# An antibody Fv against a bacterial carrier domain

## The starting interface

The starting design is an antibody Fv that sits across a helix of its target, a bacterial carrier domain-containing protein. Heavy-chain loops cover the helix's hydrophobic face, while light-chain CDR-L3 meets one end. All structures and outcomes here are model predictions, so experiments might show different effects on binding.

Target sequence: MTEVSNWLLSWFEQRGPVPGTTLEEKLQINYFESGLIDSMGVIELIAGVEDHFDIRFTERHFQERRFSFIGGLSEIIIQILQGEEGTNGVE

Starting design: VH: EVKLVESGGGLVKLGGSLKLSCAASGFTSRYQAISWVRQTPEKRLELVAAIILLLNRIYYPDTVKGLFTISRDNAKNTLYLQMSRLKSEDTALYYCTRTSFTGSRFGGMDYWGQGTSVTVSS VL: DIVLTQSTSSLSASLGDRVTITCRASQDISNYLSWYQQRPDGTVKLLIYYANNLQSGVPSRFSGSGSGTDYSLTITNLEQEDIATYFCQQRKNDKDWTFGGGTKLEIK

Computed backbone of the complex, before any changes:
């Protein structure tokens, strides 16, 4: 909680104040519904994350509710970086 | 190479309908928006529709909301602008444009087609 | 809607000159401003995005500056090919992408 979470918070803070006083409060922010960024900002975020971490999100990731939370997005990124194969098994 | 080709313009009667096409090719990025921008006879530029492709989010300014509809055919890499109940103020040169996103910032409209002319006559 | 005002509609200058074209927004647009060149034949080219970033392939004699509500495009060492109309454009929000009225540049 972690290089990814810190990178994400830095990304958002470059664009404006992130509400909250603790890391845990900030990680629970829904950055889209709270208006922290709009649809154009979400594309900028996706592009920044994919470039920085050398990953690609799938459509399934975009549909996950946690994708819109700073903490939830951090979890998704970490799972992709770990290759997901460590937990997926057969199919 | 990125290429945008508009078609479907022409002369149309007041109150009529017209469907414009934007054939897009050469795009390799998943981070883009495609827009319709028109230039009036007074040389003013106006956005009339935009779609953010990755999120399938569509925007219309109030001036054309409910009158113009953007749609896409992904198999043909083509966007369409359906225009309805056309008025004289809709007479313009209609450009199709692409906006790309850099890794950290929203870019500008970095590709423009040559435009397709629409004339609304009484 | 956010209104962009280019107070100068037409500007004359000599080859080799330095010119500055201004664009003022009716409210803060947080550097979400682009500059476009429209040549006499109607072709449109992006010059500057996010207020001061030079688009790839654009000569370094073009530059952008400003913040908040006040933005400028500067062209140095004017060349004949720079005869064009220059537009600013903002996209602070998804639903409000607006253009300035344009500034026509002529070489005297």
């Amino acid at each position: 909680m972690t290089e990814v979470s810190n990178w994400l918070l830095s990304w958002f803070e470059q664009r404006g104040p992130v509400p909250g006083t603790t890391l845990e409060e900030k990680l629970q922010i829904n950055y889209f519904e709270s208006g922290l960024i709009d649809s154009m900002g979400v594309i900028e975020l996706i592009a920044g994350v994919e470039d920085h971490f050398d990953i690609r999100f799938t459509e399934r990731h975009f549909q996950e509710r946690r994708f819109s939370f700073i903490g939830g997005l951090s979890e998704i990124i970490i799972q992709i970086l770990q290759g997901e194969e460590g937990t997926n098994g057969v199919e | 190479e990125v290429k945008l080709v508009e078609s479907g313009g022409g002369l149309v009667k007041l109150g009529g309908s017209l469907k414009l096409s934007c054939a897009a090719s050469g795009f390799t990025s998943r981070y883009q928006a495609i827009s319709w921008v028109r230039q009036t006879p007074e040389k003013r530029l106006e956005l009339v529709a935009a779609i953010i492709l990755l999120l399938n989010r569509i925007y219309y300014p109030d001036t054309v909301k409910g009158l113009f509809t953007i749609s896409r055919d992904n198999a043909k890499n083509t966007l369409y602008l359906q225009m309805s109940r056309l008025k004289s103020e809709d007479t313009a040169l209609y450009y199709c444009t692409r906006t790309s996103f850099t890794g950290s910032r929203f870019g500008g409209m970095d590709y423009w087609g040559q435009g397709t002319s629409v004339t609304v006559s009484s | 809607d956010i209104v962009l005002t280019q107070s100068t509609s037409s500007l004359s200058a000599s080859l080799g000159d330095r010119v500055t074209i201004t664009c003022r927004a009716s409210q803060d647009i947080s550097n979400y401003l682009s500059w476009y060149q429209q040549r006499p034949d109607g072709t449109v080219k992006l010059l500057i995005y996010y207020a001061n970033n030079l688009q790839s392939g654009v000569p370094s004699r073009f530059s952008g500056s400003g913040s908040g509500t006040d933005y400028s495009l500067t062209i140095t060492n004017l060349e004949q090919e720079d005869i064009a109309t220059y537009f600013c454009q903002q996209r602070k929000n998804d639903k409000d992408w607006t253009f300035g009225g344009g500034t026509k540049l002529e070489i005297k």

Numbering runs sequentially along each chain. Heavy-chain I52, L54, L55, F101 and F106 share a patch that includes target M40, I43, I46 and F62. Heavy-chain R30 and Y31 engage target E50, and light-chain R91 pairs with target E44. Each trial is compared with the template, the best design so far.

## The helical face and its acidic residues

Trial 1. What happens with heavy-chain I52Y, R57V, T102M and G103L?

Prediction: The set is disfavored by the calculation. In the template, I52 packs against target S39, M40 and I43, and R57 hydrogen-bonds to target S39. The variant cannot be placed reliably. Three side chains grow, so crowding is plausible, but no single substitution can be blamed.

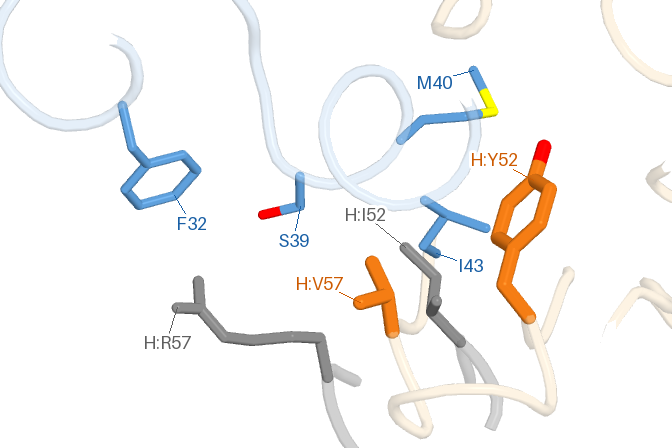
Heavy-chain I52Y and R57V near target F32, S39, M40 and I43, with old side chains gray, new ones orange and target residues blue. Each close-up shows one of several predicted models, with close polar atoms joined by dashes; the description keeps to bonds found in a majority of the models.

Trial 2. How does heavy-chain F101K fare?

Prediction: It is predicted to diminish binding. The phenylalanine covers target M40, I43 and E44, and with lysine the pose becomes uncertain. Lysine could in principle pair with target E44, but the ring's hydrophobic surface seems more valuable.

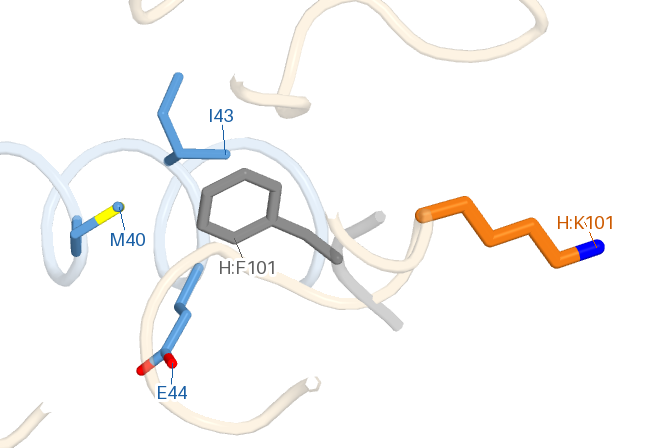
Heavy-chain F101K, overlaid on the template pose, near target M40, I43 and E44.

Trial 3. What about heavy-chain R30K, Y31L and L54V with light-chain R91E?

Prediction: The calculation disfavors them, and no dependable pose emerges. Leucine lacks the hydroxyl that heavy-chain Y31 offers target E50, and valine has less reach than L54 toward target I46 and F62. Light-chain R91E also puts an acid where a salt bridge to target E44 stood. Any of these could contribute.

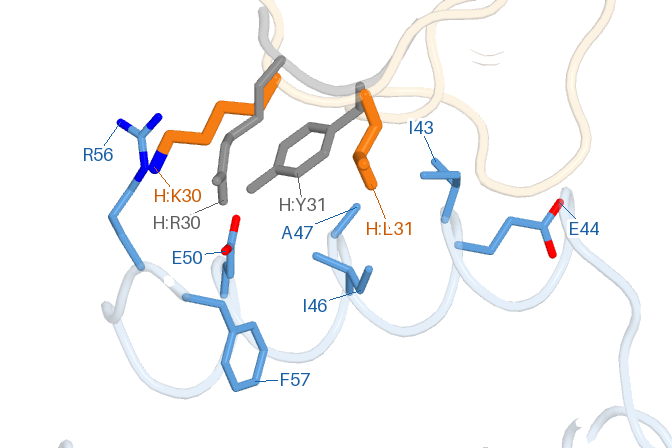
Heavy-chain R30K and Y31L, overlaid on the template pose, near target A47, E50, R56 and F57.

Trial 4. What does light-chain R91K do?

Prediction: Computed binding is about unchanged, and the template stays. The lysine loses the salt bridge to target E44 and only grazes target M40. Light-chain D94 trades a hydrogen bond to the target M40 backbone for packing on that residue. The bridge appears dispensable in this setting.

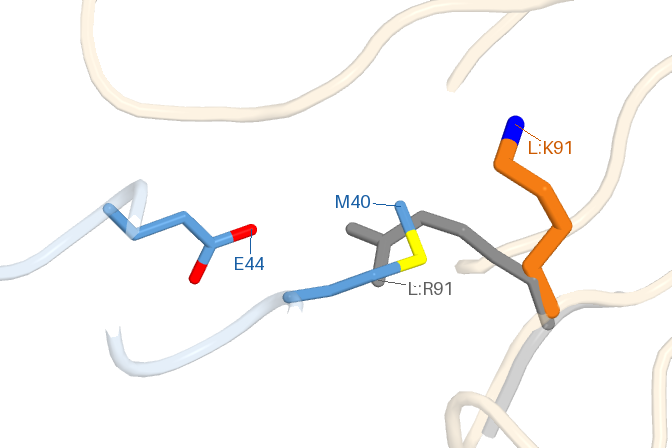
Light-chain R91K near target M40 and E44.

## Aromatic contacts and the tip of CDR-H3

Trial 5. How do heavy-chain Y31F, I52L, T102Y and F106Y combine?

Prediction: Together they are predicted to diminish binding. Y31F removes the hydroxyl that bonds to target E50, while I52L and F106Y alter side chains resting on target M40. With the variant's placement unresolved, the cause stays open.

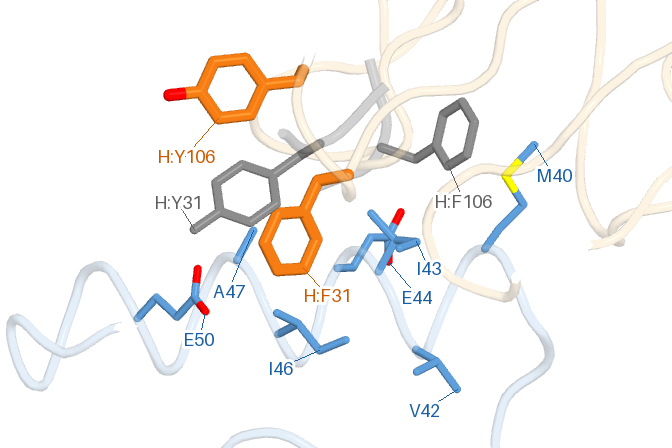
Heavy-chain Y31F and F106Y, overlaid on the template pose, near target M40, E44, A47 and E50.

Trial 6. What follows from heavy-chain R30Y, Y31F and L54I with light-chain K95L?

Prediction: This combination is disfavored by the calculation and yields no trustworthy pose. It removes both the charge and the hydroxyl that engage target E50, which may be costly. Light-chain K95 has no steady target contact to lose.

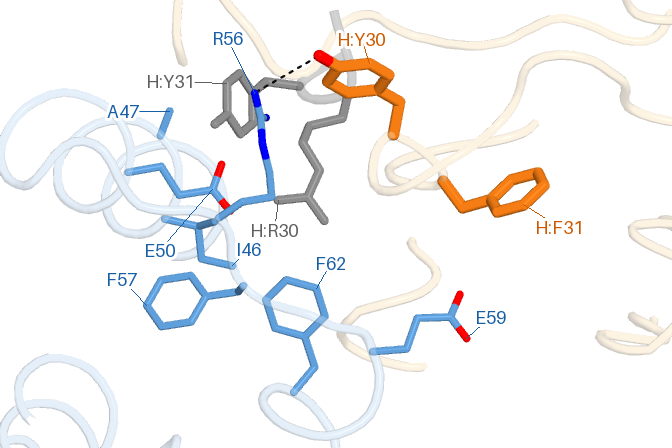
Heavy-chain R30Y and Y31F near target A47, E50, R56 and F57.

Trial 7. What is the effect of heavy-chain I52L, L54I, F101H and F106Y?

Prediction: Binding is predicted to diminish. All four original residues pack on the target's hydrophobic patch, and the new arrangement is uncertain. Exchanging leucine and isoleucine moves a branch point, and histidine is more polar than phenylalanine, so the fit may suffer in several places.

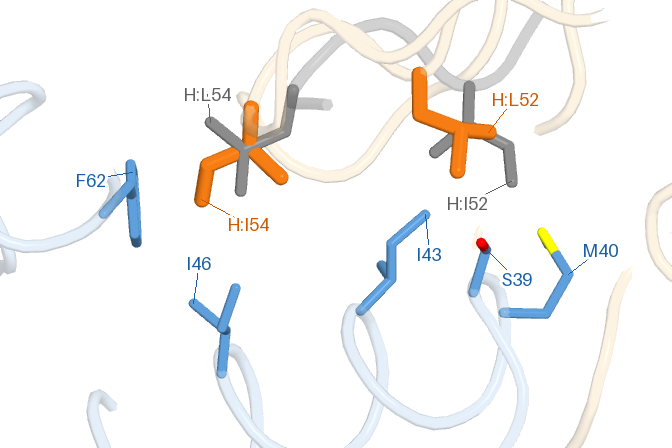
Heavy-chain I52L and L54I near target S39, M40, I43, I46 and F62.

Trial 8. How does heavy-chain G103M fare alone?

Prediction: The calculation disfavors it. The glycine makes no steady target contact, yet methionine leaves the complex without a reliable pose. A long side chain may crowd the nearby helix or disturb the loop.

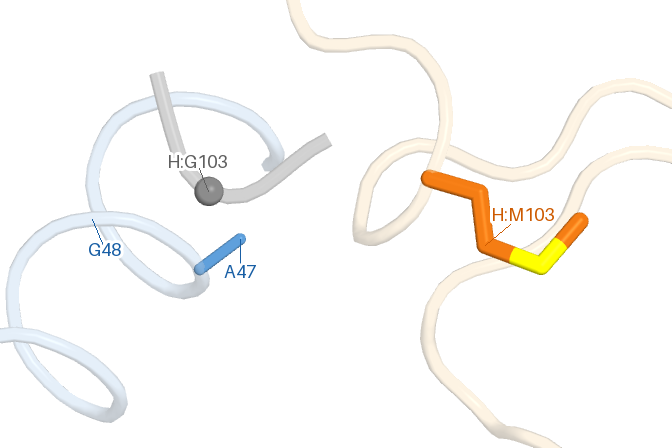
Heavy-chain G103M, overlaid on the template pose, near target A47 and G48.

Trial 9. What about heavy-chain Y31F, L55K and R57Q with light-chain N93S?

Prediction: These substitutions are predicted to diminish binding, and the pose is unresolved. Heavy-chain L55K puts a charge where leucine packs on target V42 and I43. Heavy-chain Y31F again removes a partner for target E50, but it is never tested alone, so its share is unknown.

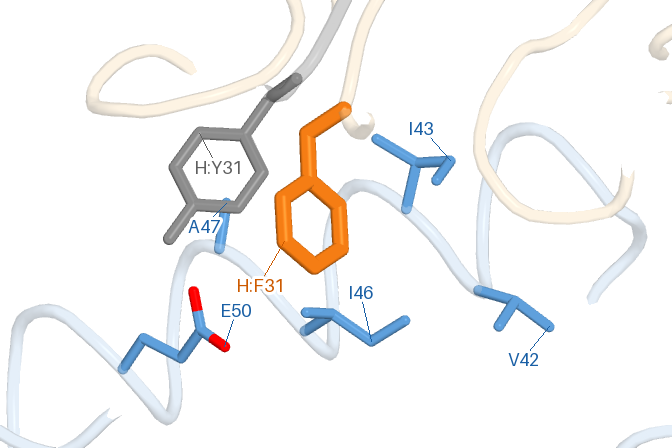
Heavy-chain Y31F, overlaid on the template pose, near target I43, A47 and E50.

Trial 10. What does heavy-chain G103S do?

Prediction: The calculation is essentially indifferent, so glycine stays. Serine brushes target E44, A47, G48 and D51, while heavy-chain L55 loses its packing on target I43. Set beside the methionine result, this suggests room for only a small side chain.

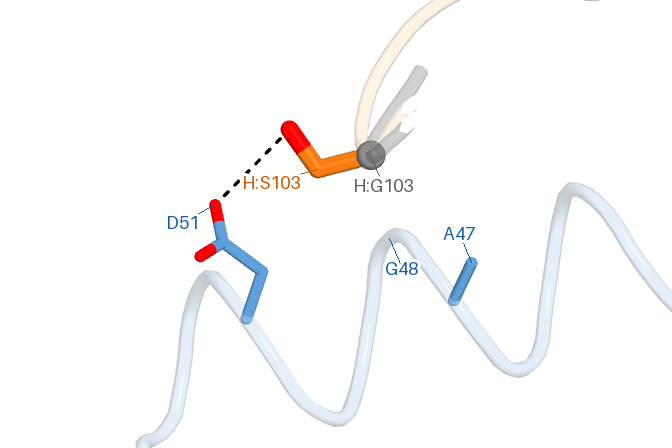
Heavy-chain G103S near target A47, G48 and D51.

## The heavy-chain loops around target S39 and M40

Trial 11. What happens with heavy-chain I52P, R57L, I58T and F106Y?

Prediction: The set is favored by the calculation and becomes the template. P52 keeps the packing on target M40 and I43, and heavy-chain A50 now also meets target M40. L57 packs on target F32 and S39 and hydrogen-bonds to the latter through its backbone. T58 and Y106 touch the target only lightly.

Light-chain D94 gives up its hydrogen bonds to target D38 and S39 and gains one to the target G41 backbone. A compact proline and an uncharged leucine may let CDR-H2 settle more snugly, though the four substitutions share the credit.

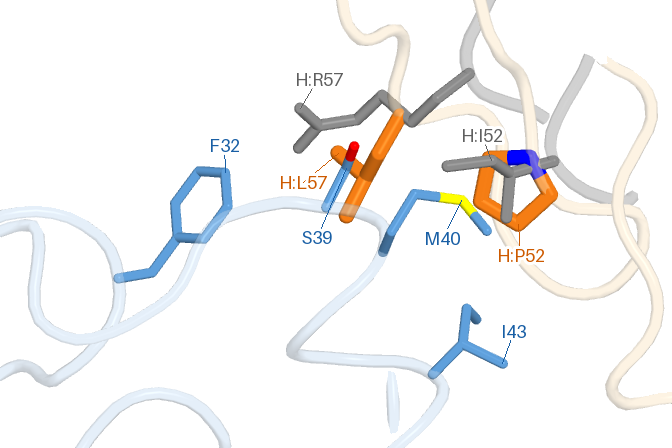
Heavy-chain I52P and R57L near target F32, S39, M40 and I43.

Trial 12. How does heavy-chain S100G fare?

Prediction: It is predicted to boost binding and is carried forward. Neither serine nor glycine holds a steady target contact. Elsewhere, heavy-chain Y106 gains a backbone hydrogen bond to target E44, light-chain R91 gains a salt bridge to target D38, and heavy-chain Y31 shifts its packing from target E50 to I43. Light-chain D94 loses its bond to target G41. Glycine's backbone freedom may help CDR-H3 seat itself.

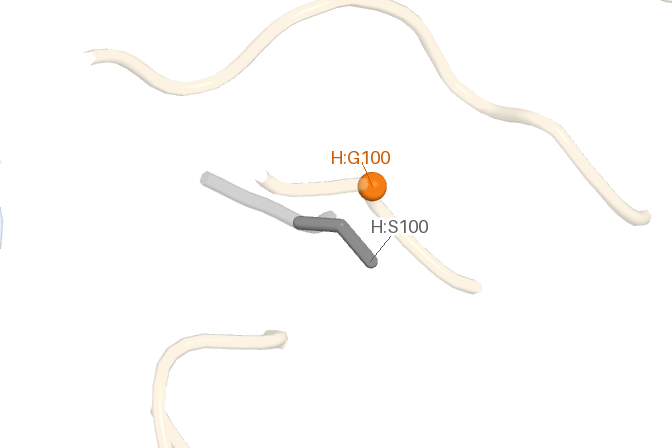
Heavy-chain S100G, with no target residue close enough to be drawn.

Trial 13. What comes of heavy-chain P52G, L57R, S104G and Y106F?

Prediction: The calculation strongly disfavors this set, with no credible pose. In the current template, P52 packs on target M40 and I43, L57 on target S39 and V42, and Y106 on target M40, I43 and E44. Removing the proline ring and restoring a charge at heavy-chain position 57 may undo that fit.

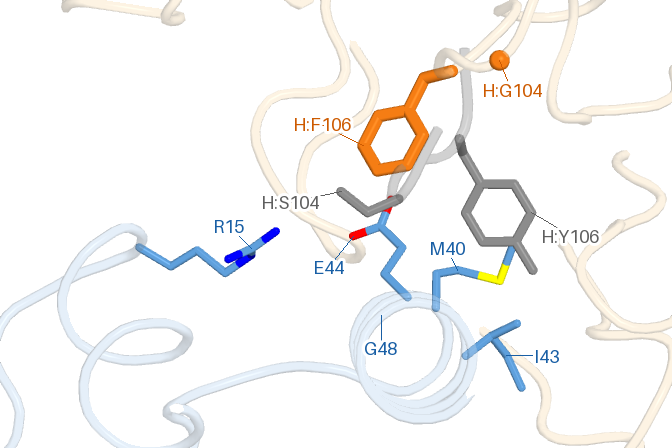
Heavy-chain Y106F and S104G, overlaid on the template pose, near target R15, M40, I43, E44 and G48.

Trial 14. What does heavy-chain L57I do?

Prediction: It is predicted to diminish binding. Isoleucine still packs on target S39 and V42, but heavy-chain T58 loses its backbone hydrogen bond to target S39, and light-chain D94 loses its packing on target I37. Branching next to the backbone may nudge the loop out of position.

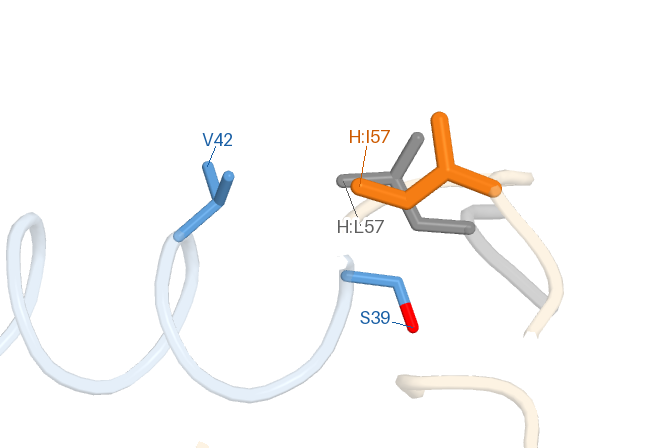
Heavy-chain L57I near target S39 and V42.

Trial 15. What about heavy-chain Y59R?

Prediction: Binding is predicted to diminish sharply. The tyrosine packs on target D38, whereas arginine forms no salt bridge with it and only skims target S39. Heavy-chain T58 loses its bond to target S39, and light-chain D94 its packing on target I37 and G41. The flat ring seems to support this whole corner.

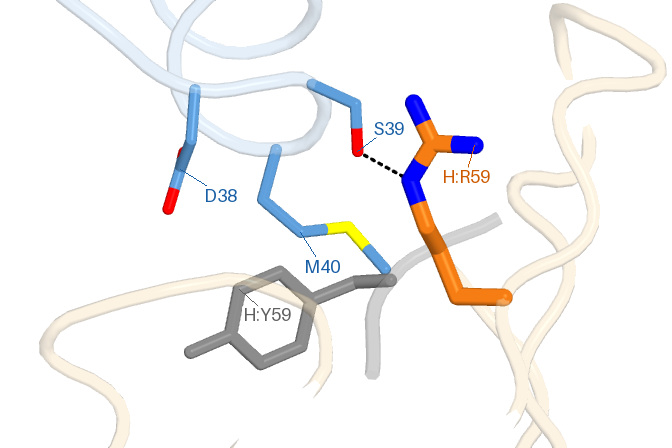
Heavy-chain Y59R near target D38, S39 and M40.

Trial 16. How do heavy-chain P52G, S104L, R105Q and Y106S combine?

Prediction: They are heavily disfavored by the calculation, and placement is unreliable. The set strips away two rings that cover target M40 and I43, along with the charge R105 uses to pair with target E44. These losses plausibly add up, but cannot be separated.

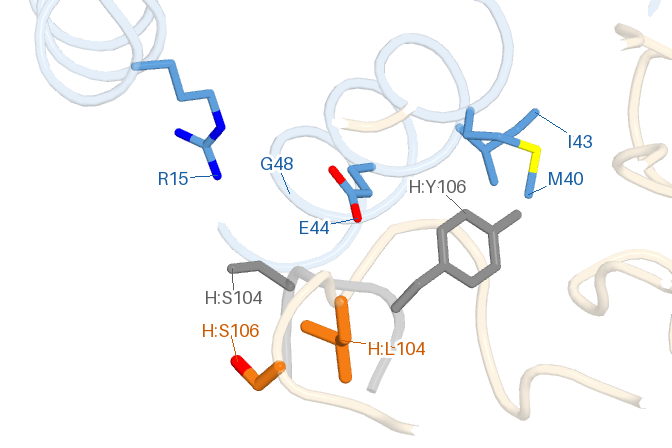
Heavy-chain Y106S and S104L, overlaid on the template pose, near target R15, M40, I43, E44 and G48.

## CDR-L3 and the edge near target R15

Trial 17. What follows from heavy-chain S104G and G107S with light-chain K92Y and N93L?

Prediction: The combination is predicted to boost binding and becomes the template. Light-chain L93 packs on target R15, which asparagine only grazed, perhaps using the arginine's nonpolar stem. Light-chain D94 gains a hydrogen bond to the target D38 backbone but loses packing on target G41, and light-chain R91 now lies near the like charge of target R15.

Heavy-chain G104 makes only glancing contact, while heavy-chain S107 and light-chain Y92 make no steady contact. The leucine offers a possible explanation, but no trial isolates it.

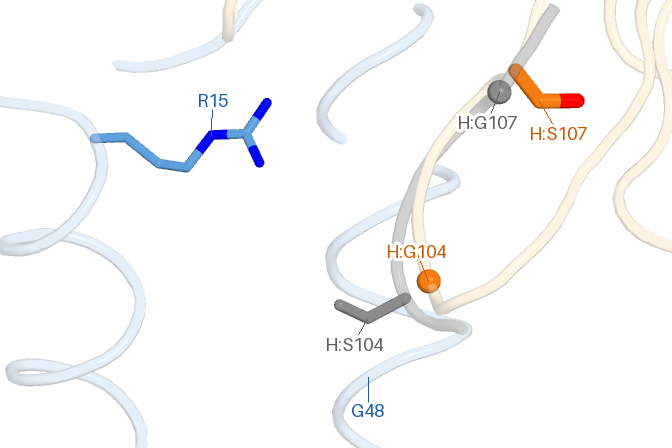
Heavy-chain S104G and G107S near target R15 and G48.

Trial 18. What happens with heavy-chain L54P and T58S plus light-chain R91N and D94T?

Prediction: The calculation disfavors them by a wide margin. Light-chain N91 loses the salt bridges to target D38 and E44. Light-chain T94 loses the bridge to target R15 and scarcely reaches target D38. Heavy-chain P54 keeps target F62 but loses I46, and heavy-chain S58 drops the backbone bond to target S39. New contacts from heavy-chain R30, Y31 and A33 apparently fail to compensate.

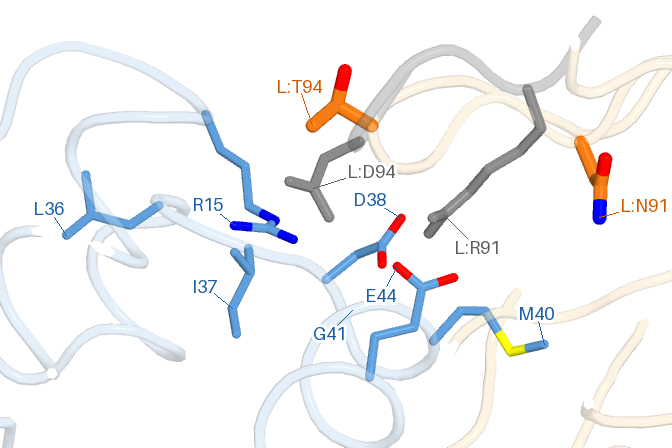
Light-chain D94T and R91N near target R15, I37, D38 and E44.

## The final interface

The best design is the one from trial 17, with a confidently modelled interface and far better predicted binding than the start. It carries heavy-chain I52P, R57L, I58T, S100G, S104G, F106Y and G107S, plus light-chain K92Y and N93L.

Final design: VH: EVKLVESGGGLVKLGGSLKLSCAASGFTSRYQAISWVRQTPEKRLELVAAIPLLLNLTYYPDTVKGLFTISRDNAKNTLYLQMSRLKSEDTALYYCTRTGFTGGRYSGMDYWGQGTSVTVSS VL: DIVLTQSTSSLSASLGDRVTITCRASQDISNYLSWYQQRPDGTVKLLIYYANNLQSGVPSRFSGSGSGTDYSLTITNLEQEDIATYFCQQRYLDKDWTFGGGTKLEIK

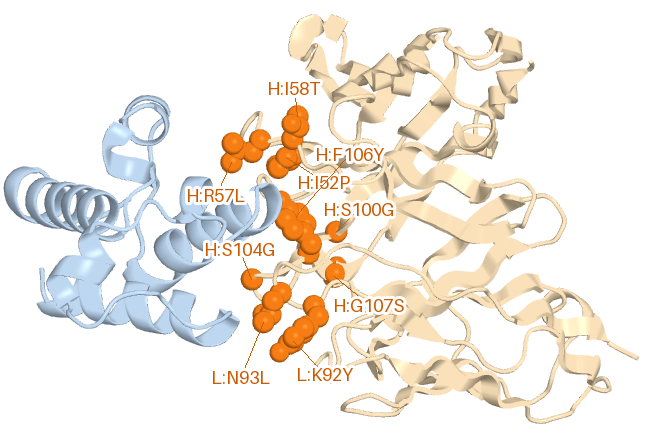
The whole final complex, with the target pale blue, the binder pale orange and side chains that differ from the start as orange spheres.

## What the target wants from a binder

The predictions favor hydrophobic cover over target M40, I43, I46 and F62, supplied by heavy-chain P52, L54, L55 and Y106 and light-chain W97. Single substitutions support leucine over isoleucine at heavy-chain 57, aromatic rings over positive charges at heavy-chain 59 and 101, and glycine at heavy-chain 100.

Around that core, the favored design pairs charges and polar groups. Heavy-chain R30 and Y31 meet target E50, heavy-chain R105 meets target E44, and light-chain R91 meets target D38 and E44. Light-chain D94 and L93 engage target R15. The evidence for these comes mostly from grouped substitutions, so their individual worth is less certain.

The predictions argue against bulk at heavy-chain 103, against stripping the rings from the core, and against swapping a packed aromatic for a positive charge simply because a target acid lies nearby.